# Editing a minibinder against bacterial alanine dehydrogenase

Target, bacterial alanine dehydrogenase: MSEVAGRMAVQIGAHFLTKQGGGSGVLLGGVPGVPKGKVTIIGGGVVGTHAARIALGLGAHVTILDISAKRLSELEDLFGHQIQTLMSNSFNIAESVKEADVVIGAVLIPGAKAPKLVTDEMVSKMRSGSVIVDVAVDQGGVVATADRVTTHDEPVYEKHGVLHYAVATSQVLLPVHQLLPLQM

Starting binder: DLASIEEARKMSDEELFIYAYNRFMEIYENGEKVTEYDEDLAIIAFDRALSKGNLKEMHILFSLFLKIS

Modelled complex:
């Protein structure tokens, strides 16, 4: 199930990175003579693993961070030299986030809030027009500036020149007639 | 009574959104488990909403699918 969430998170990041989406206009896969975009994934669980697969499929440079050395070894076995794996510490997070065009918060801790691994200061050093997608913000999220749930009418907001898409898994559902066009 | 994945791909933008939304709401309301079919449907409907720039439908589908998975 989280496999689809990882896919969608990367696709959302790529969308908002376009000029039409409000981003810098970086193409994750690049074109000949133009650098590939950089995707930083915080968390090497199921969501993060599938986010990495999709981001690599789009042709991006991918860095994935996790606190488990065993998990990092498994990711290297799975993706080989296609990705960079790093231990999730403040230095590696700060450097990876600074260089990223898309940051994906993919830490889901059952029954607990995730720590704020990406600080406000780290976000302030990202390039303008970069994108953050933080999955399961109602479970804490990992990005300090991704501290509110986006709405149906305002799915993204900006902080420090960086676009934020923060997704809640406990969002209140609306009756279907309020979501459809009036002519429906 | 579910449309095949191939039939879903042929639906209009509006039909696909309504179909996917109703299916995911049914899963939510009945406490059903998400199947591989539902995952494939989610990808199709989400990709269509995003490619059309319909951010409202994109957000609704993603939020609902996360809630049922």

All structures and outcomes here are computed rather than measured, so read every effect on binding as a prediction.

## The rim of the interface

Problem: In round 1, are the binder edits leucine 50 to serine, phenylalanine 65 to leucine and serine 69 to leucine likely to hurt the interaction?

Solution: Yes, they are predicted to hurt it, so the starting binder remains the working design. Binder Leu50 rests against target Gln11 and His15, where the small, polar serine keeps no lasting hold. Position 65 shifts from target Val4 to Met8, and position 69 from target Met1 to Ser2. Lost packing is a plausible cause, though no single edit can be blamed.

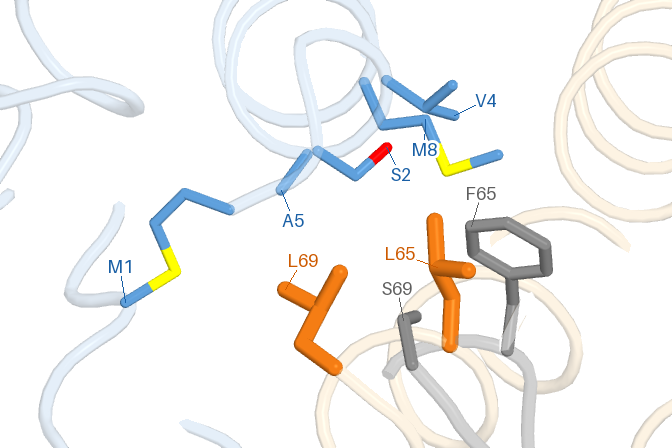
Phenylalanine 65 to leucine and serine 69 to leucine near target Met1, Ser2, Val4 and Met8, with old side chains gray, new ones orange and target residues blue. Dashes in these pictures mark polar contacts in a single prediction; the text goes by what most predictions agree on, which may be fewer bonds.

Problem: Is round 2, methionine 25 to tyrosine with lysine 67 to valine, deleterious to binding?

Solution: No, it is predicted to be about neutral, and neither edit is kept. Both original side chains lie against target Leu173. The tyrosine only grazes it, while the valine meets target Thr169 and Val172 instead, so gains and losses may cancel.

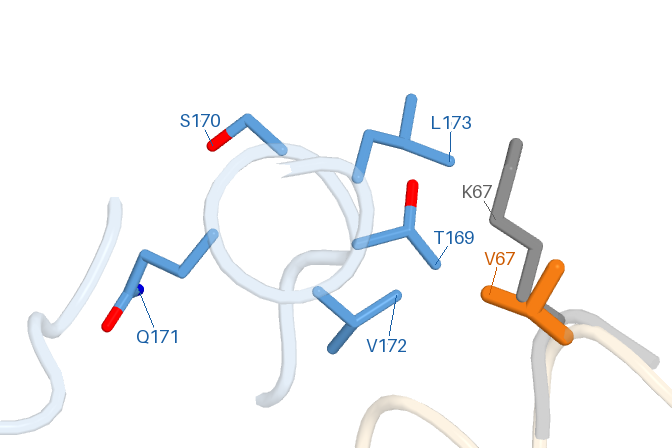
Lysine 67 to valine beside the target loop from Thr169 to Leu173.

## The target's first helix and neighboring strands

Problem: Round 3 tries phenylalanine 46 to valine and leucine 50 to isoleucine: good idea or bad idea?

Solution: Neither, really; predicted binding holds steady, and the working design stays. Shrinking binder Phe46 keeps target Met8 but gives up Ile12. The new isoleucine reaches target Ile12 as well as Gln11 and His15, so one hydrophobic side chain may be covering for its neighbor a helical turn away.

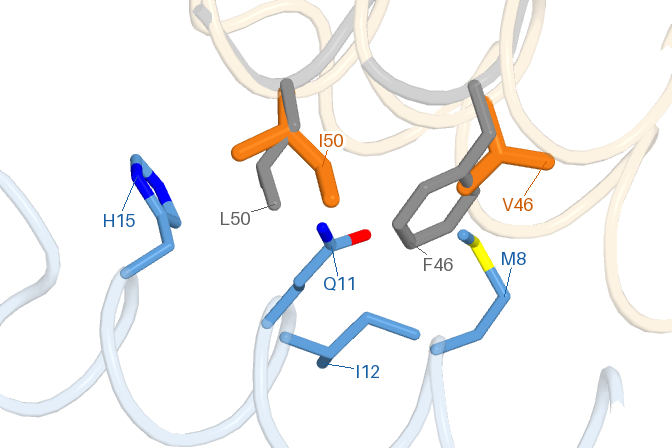
Phenylalanine 46 to valine and leucine 50 to isoleucine facing target Met8, Gln11, Ile12 and His15.

Problem: What happens to binding in round 4 if we go with histidine 59 to phenylalanine?

Solution: Predicted binding gets weaker, so histidine stays. Binder His59 nestles among target Thr150, Thr151, His152, Pro155 and Tyr165, hydrogen bonding to the Thr150 backbone and to Tyr165. Phenylalanine packs more widely, and its backbone bonds to target Tyr165, but its ring lacks histidine's nitrogens and the Thr150 bond disappears. Binder Met58 also loses its packing. Extra hydrophobic surface seems a poor exchange for a well-placed polar ring.

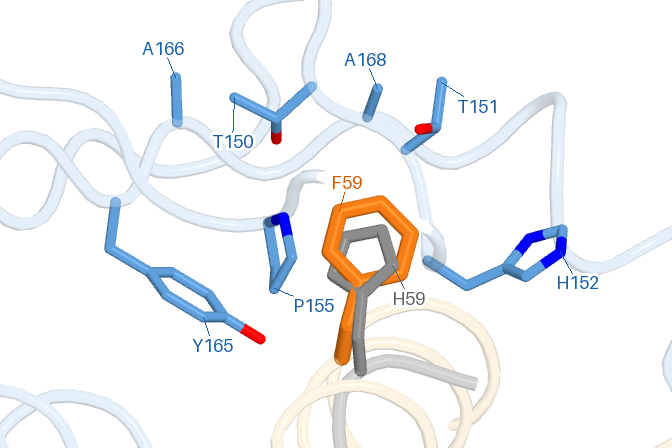
Histidine 59 to phenylalanine among target Thr150, His152, Pro155 and Tyr165.

Problem: Does round 5, phenylalanine 62 to serine, make a better or a worse binder?

Solution: A worse binder, by prediction, and the edit is dropped. Binder Phe62, on helix 4, bridges Met8 and Ile12 on the target's helix and Tyr165 and Val167 on a target strand. With serine, the model gives no reliable placement, probably because so small and polar a side chain cannot fill this hydrophobic space.

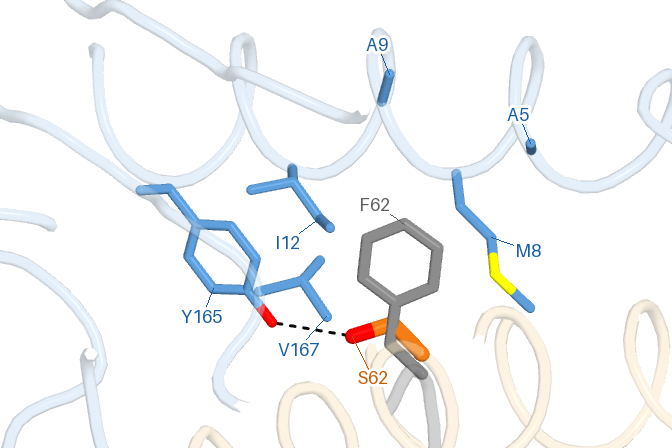
Phenylalanine 62 to serine amid target Met8, Ile12, Tyr165 and Val167.

## The ends of binder helix 4

Problem: In round 6, is leucine 55 to isoleucine likely to hurt the interaction?

Solution: No, it is predicted to help, and Ile55 enters the working design. At the start of helix 4, isoleucine keeps leucine's contacts with target His15 and Phe16 and adds Pro155. The two side chains are the same size, so shape may matter, although that small change in contact is thin evidence for a cause.

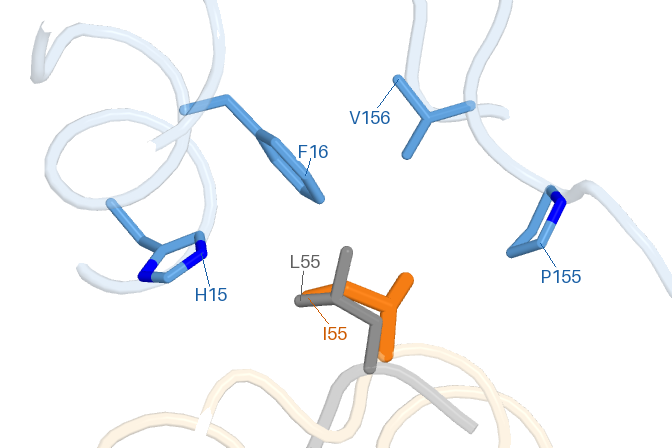
Leucine 55 to isoleucine beside target His15, Phe16 and Pro155.

Problem: Is round 7, with tyrosine 28 to phenylalanine, isoleucine 43 to aspartate and isoleucine 55 to leucine, deleterious to binding?

Solution: Yes, it is predicted to be strongly deleterious, and all three edits are discarded. Binder position 28 still touches target Leu173, and Leu55 lets go of target His15. Binder Asp43 replaces packing against target Arg7 with a salt bridge. Undoing the previous gain may contribute, as may placing a charge where a hydrophobic side chain sat, but this round cannot separate them.

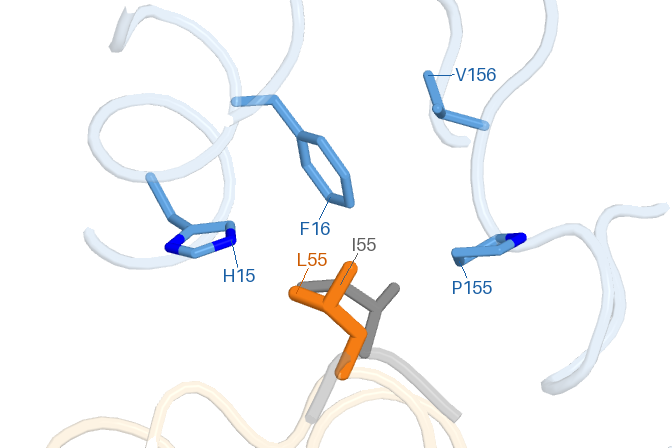
Isoleucine 55 to leucine near target His15, Phe16 and Pro155.

Problem: Round 8 brings aspartate 13 to asparagine, leucine 64 to threonine and phenylalanine 65 to tryptophan: good idea or bad?

Solution: Good idea; predicted affinity rises, and all three join the working design. Binder Thr64 settles against target Leu173, which leucine only brushed. The broader ring of binder Trp65 covers target Met1 as well as Val4. Position 13 makes no lasting contact either way, so better packing along helix 4 is the likelier explanation, though the credit belongs to the set.

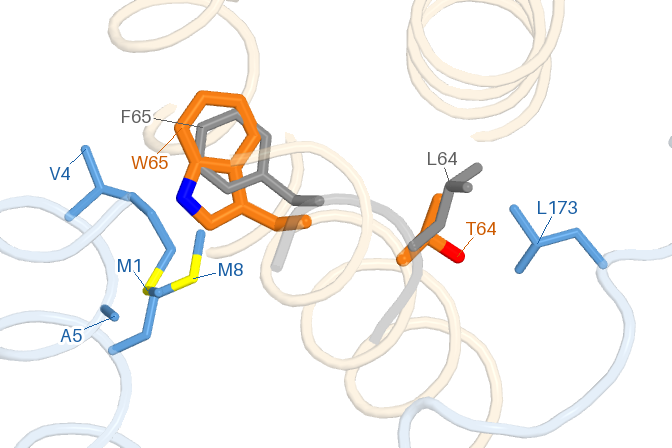
Leucine 64 to threonine and phenylalanine 65 to tryptophan with target Met1, Val4, Met8 and Leu173.

Problem: What happens in round 9 if we go with lysine 33 to glutamate and isoleucine 55 to serine?

Solution: Predicted binding improves, and both edits are carried forward. Binder position 33 lies in a loop with no stable target contact before or after. Serine keeps target Phe16 but releases His15, which binder Met58 picks up while losing target Phe16 and Tyr165. These mixed changes do not explain the gain, but they suggest that position 55 need not be large or hydrophobic.

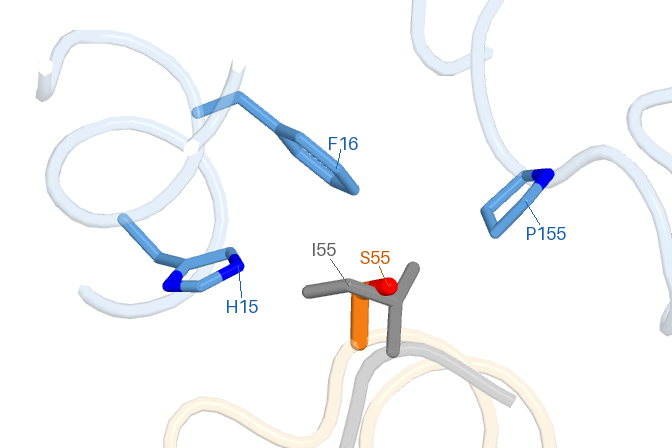
Isoleucine 55 to serine next to target His15, Phe16 and Pro155.

Problem: Does round 10, with asparagine 54 to arginine, serine 55 to leucine and glutamate 57 to arginine, make a better or a worse binder?

Solution: The prediction is a worse binder, so the working design stands. Binder Arg54 gains a hydrogen bond to the backbone of target Met184, and the leucine regains target His15. However, replacing binder Glu57 removes its hydrogen bond to target Gln183, leaving arginine against Met184. That loss, or positive charges crowding around binder Lys56, could outweigh the new contacts.

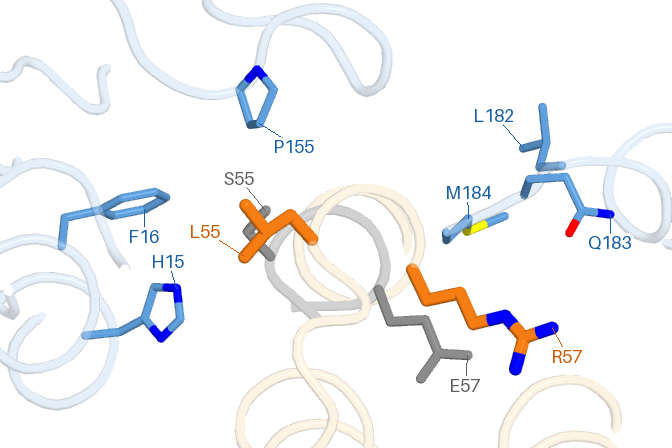
Serine 55 to leucine and glutamate 57 to arginine near target His15, Phe16, Gln183 and Met184.

## The contact faces of binder helices 3 and 4

Problem: In round 11, are glutamate 39 to aspartate, isoleucine 43 to threonine and phenylalanine 46 to alanine likely to hurt the interaction?

Solution: Yes, they are predicted to hurt it badly, and none is kept. Each edit shrinks a side chain on binder helix 3. Position 39 loses its hydrogen bond to the backbone of target Met1, position 43 loses target Val4, and position 46 loses target Gln11. Together they probably leave too little surface against the target's first helix.

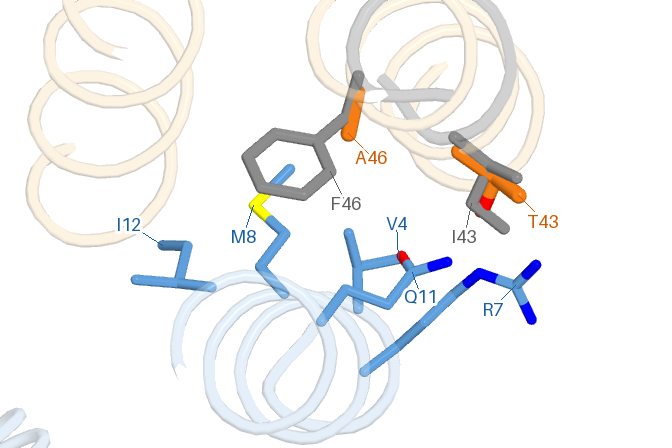
Isoleucine 43 to threonine and phenylalanine 46 to alanine opposite target Val4, Arg7, Met8 and Gln11.

Problem: Is round 12, serine 55 to arginine with lysine 67 to leucine, deleterious to binding?

Solution: Yes, the predicted loss is large, and both edits are dropped. Arginine adds hydrogen bonds to the target backbone at Gln20 and Gly21. In this working design, though, binder Lys67 bonds to the backbone of target Thr169 and Gln171 and lies along Leu173, whereas leucine merely touches Thr169. The lysine lacked those bonds in round 2, which may be why its replacement was tolerated then. The bulky arginine could also be responsible.

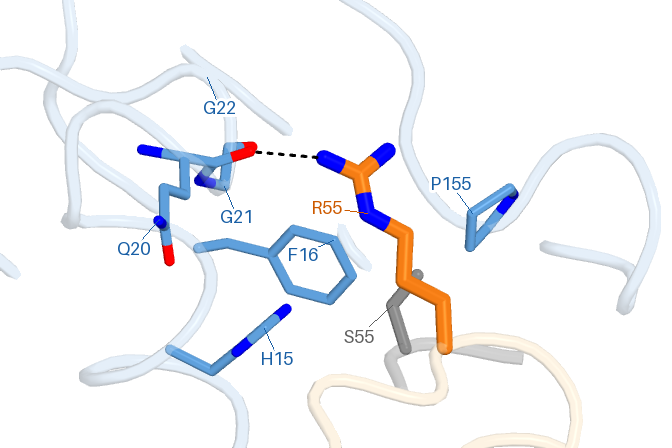
Serine 55 to arginine among target Phe16, Gln20, Gly21 and Pro155.

Problem: Round 13 is leucine 66 to proline: good idea or bad idea?

Solution: Bad idea; predicted binding drops sharply, so leucine stays. Binder Leu66 sits against Val135 and Val167 on the target's strands, and the proline version cannot be placed with confidence. Proline lacks the backbone hydrogen that helical bonding requires, so it may distort the end of helix 4 as well as remove packing.

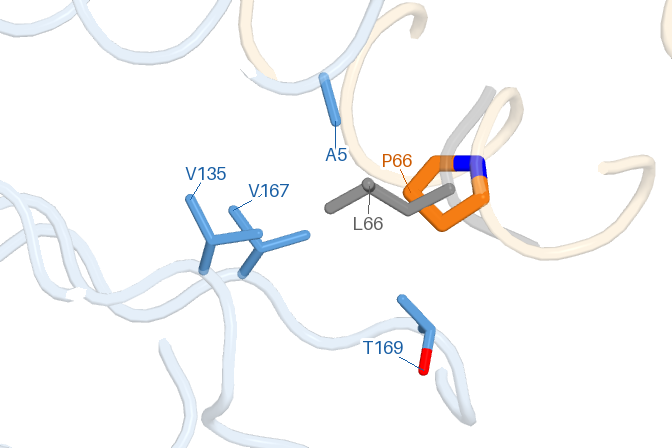
Leucine 66 to proline beside target Ala5, Val135, Val167 and Thr169.

## The binder's middle helices and the target's two ends

Problem: What happens in round 14 if we go with phenylalanine 17 to tyrosine and lysine 52 to phenylalanine?

Solution: Predicted binding gets much weaker, and the working design is unchanged. Binder Phe17 only skims target Gln183, and binder Lys52 has no persistent contact, yet the edited binder finds no dependable position on the target. The contacts do not explain this; an effect on the binder's own fold is one possibility.

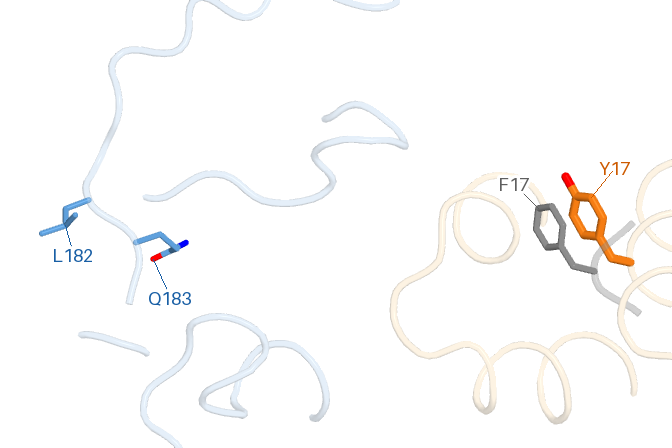
Phenylalanine 17 to tyrosine near target Leu182 and Gln183.

Problem: Does round 15, with tyrosine 21 to phenylalanine, isoleucine 43 to glutamate and phenylalanine 62 to isoleucine, make a better or a worse binder?

Solution: A far worse binder is predicted, and the edits are set aside. The new arrangement is too uncertain to read, but the old contacts show what is at stake. Binder Tyr21 hydrogen bonds to the backbone of target Leu174, presumably through the hydroxyl that phenylalanine lacks. Binder Ile43 covers target Val4 and Arg7, and binder Phe62 fills the space between target helix and strand. Any of these losses could matter.

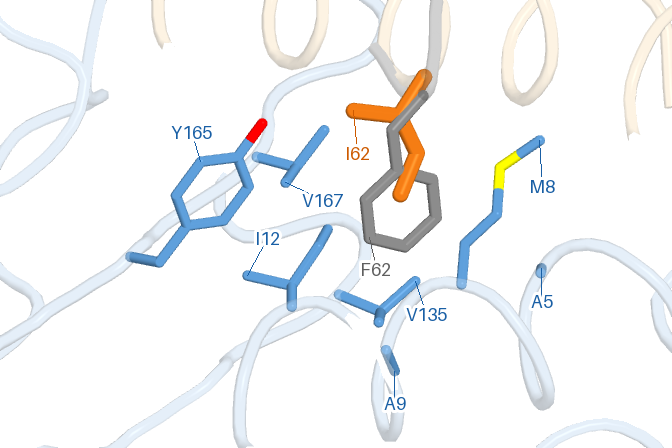
Phenylalanine 62 to isoleucine amid target Ala5, Met8, Ile12, Tyr165 and Val167.

Problem: In round 16, is isoleucine 43 to aspartate, on its own, likely to hurt the interaction?

Solution: Yes, it is expected to hurt, so isoleucine stays. Aspartate forms a salt bridge with target Arg7 but gives up packing against Val4 and Arg7. Arginine has a hydrocarbon stem as well as a charged tip, and covering that stem and the nearby valine seems worth more than pairing the charges. This fits the poorer predictions in rounds 7, 11 and 15, which also make this position polar.

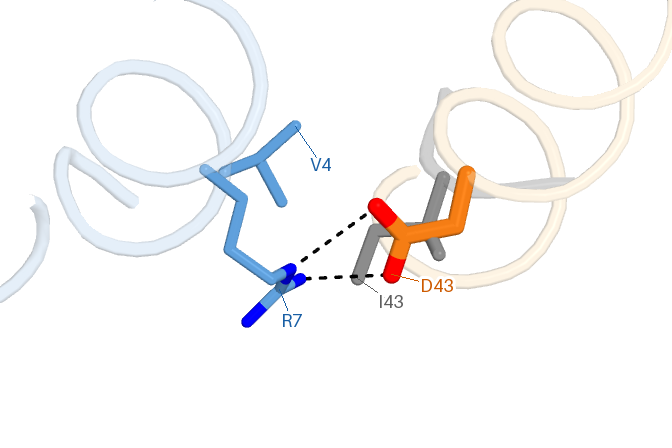
Isoleucine 43 to aspartate facing target Val4 and Arg7.

## The interface as a whole

The best design comes from round 9 and is predicted to bind far better than the start. It carries aspartate 13 to asparagine, lysine 33 to glutamate, leucine 55 to serine, leucine 64 to threonine and phenylalanine 65 to tryptophan.

Final binder: DLASIEEARKMSNEELFIYAYNRFMEIYENGEEVTEYDEDLAIIAFDRALSKGNSKEMHILFSTWLKIS

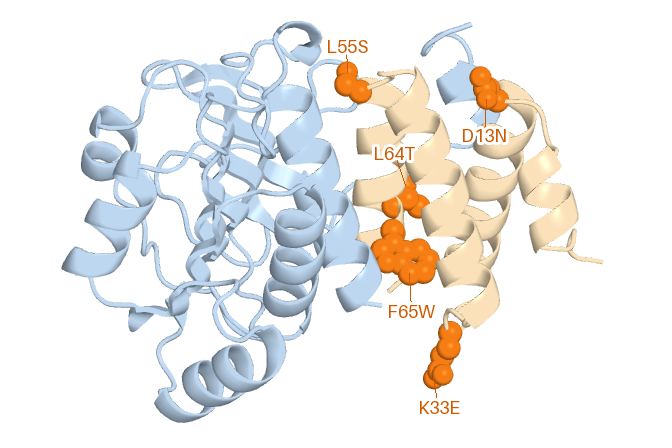
The final complex, with the target pale blue, the binder pale orange and side chains that differ from the start as orange spheres.

The predictions favor a binder with a hydrophobic center: a large aromatic ring at 62, leucine at 66 against the target's strands, and isoleucine at 43 with substantial nonpolar side chains at 46 and 50 along the target's first helix. Around that center they favor hydrogen bonds to the target's loops, most clearly a polar ring at binder His59 and, judging from grouped edits, binder Tyr21, Glu39, Glu57 and Lys67. Binder Thr64 and Trp65 do well together, and a small serine suffices at 55.

They disfavor shrinking the central ring, putting proline in helix 4, trimming several helix 3 side chains at once, trading the packing at 43 for a salt bridge, and replacing hydrogen-bonding side chains with purely hydrophobic ones.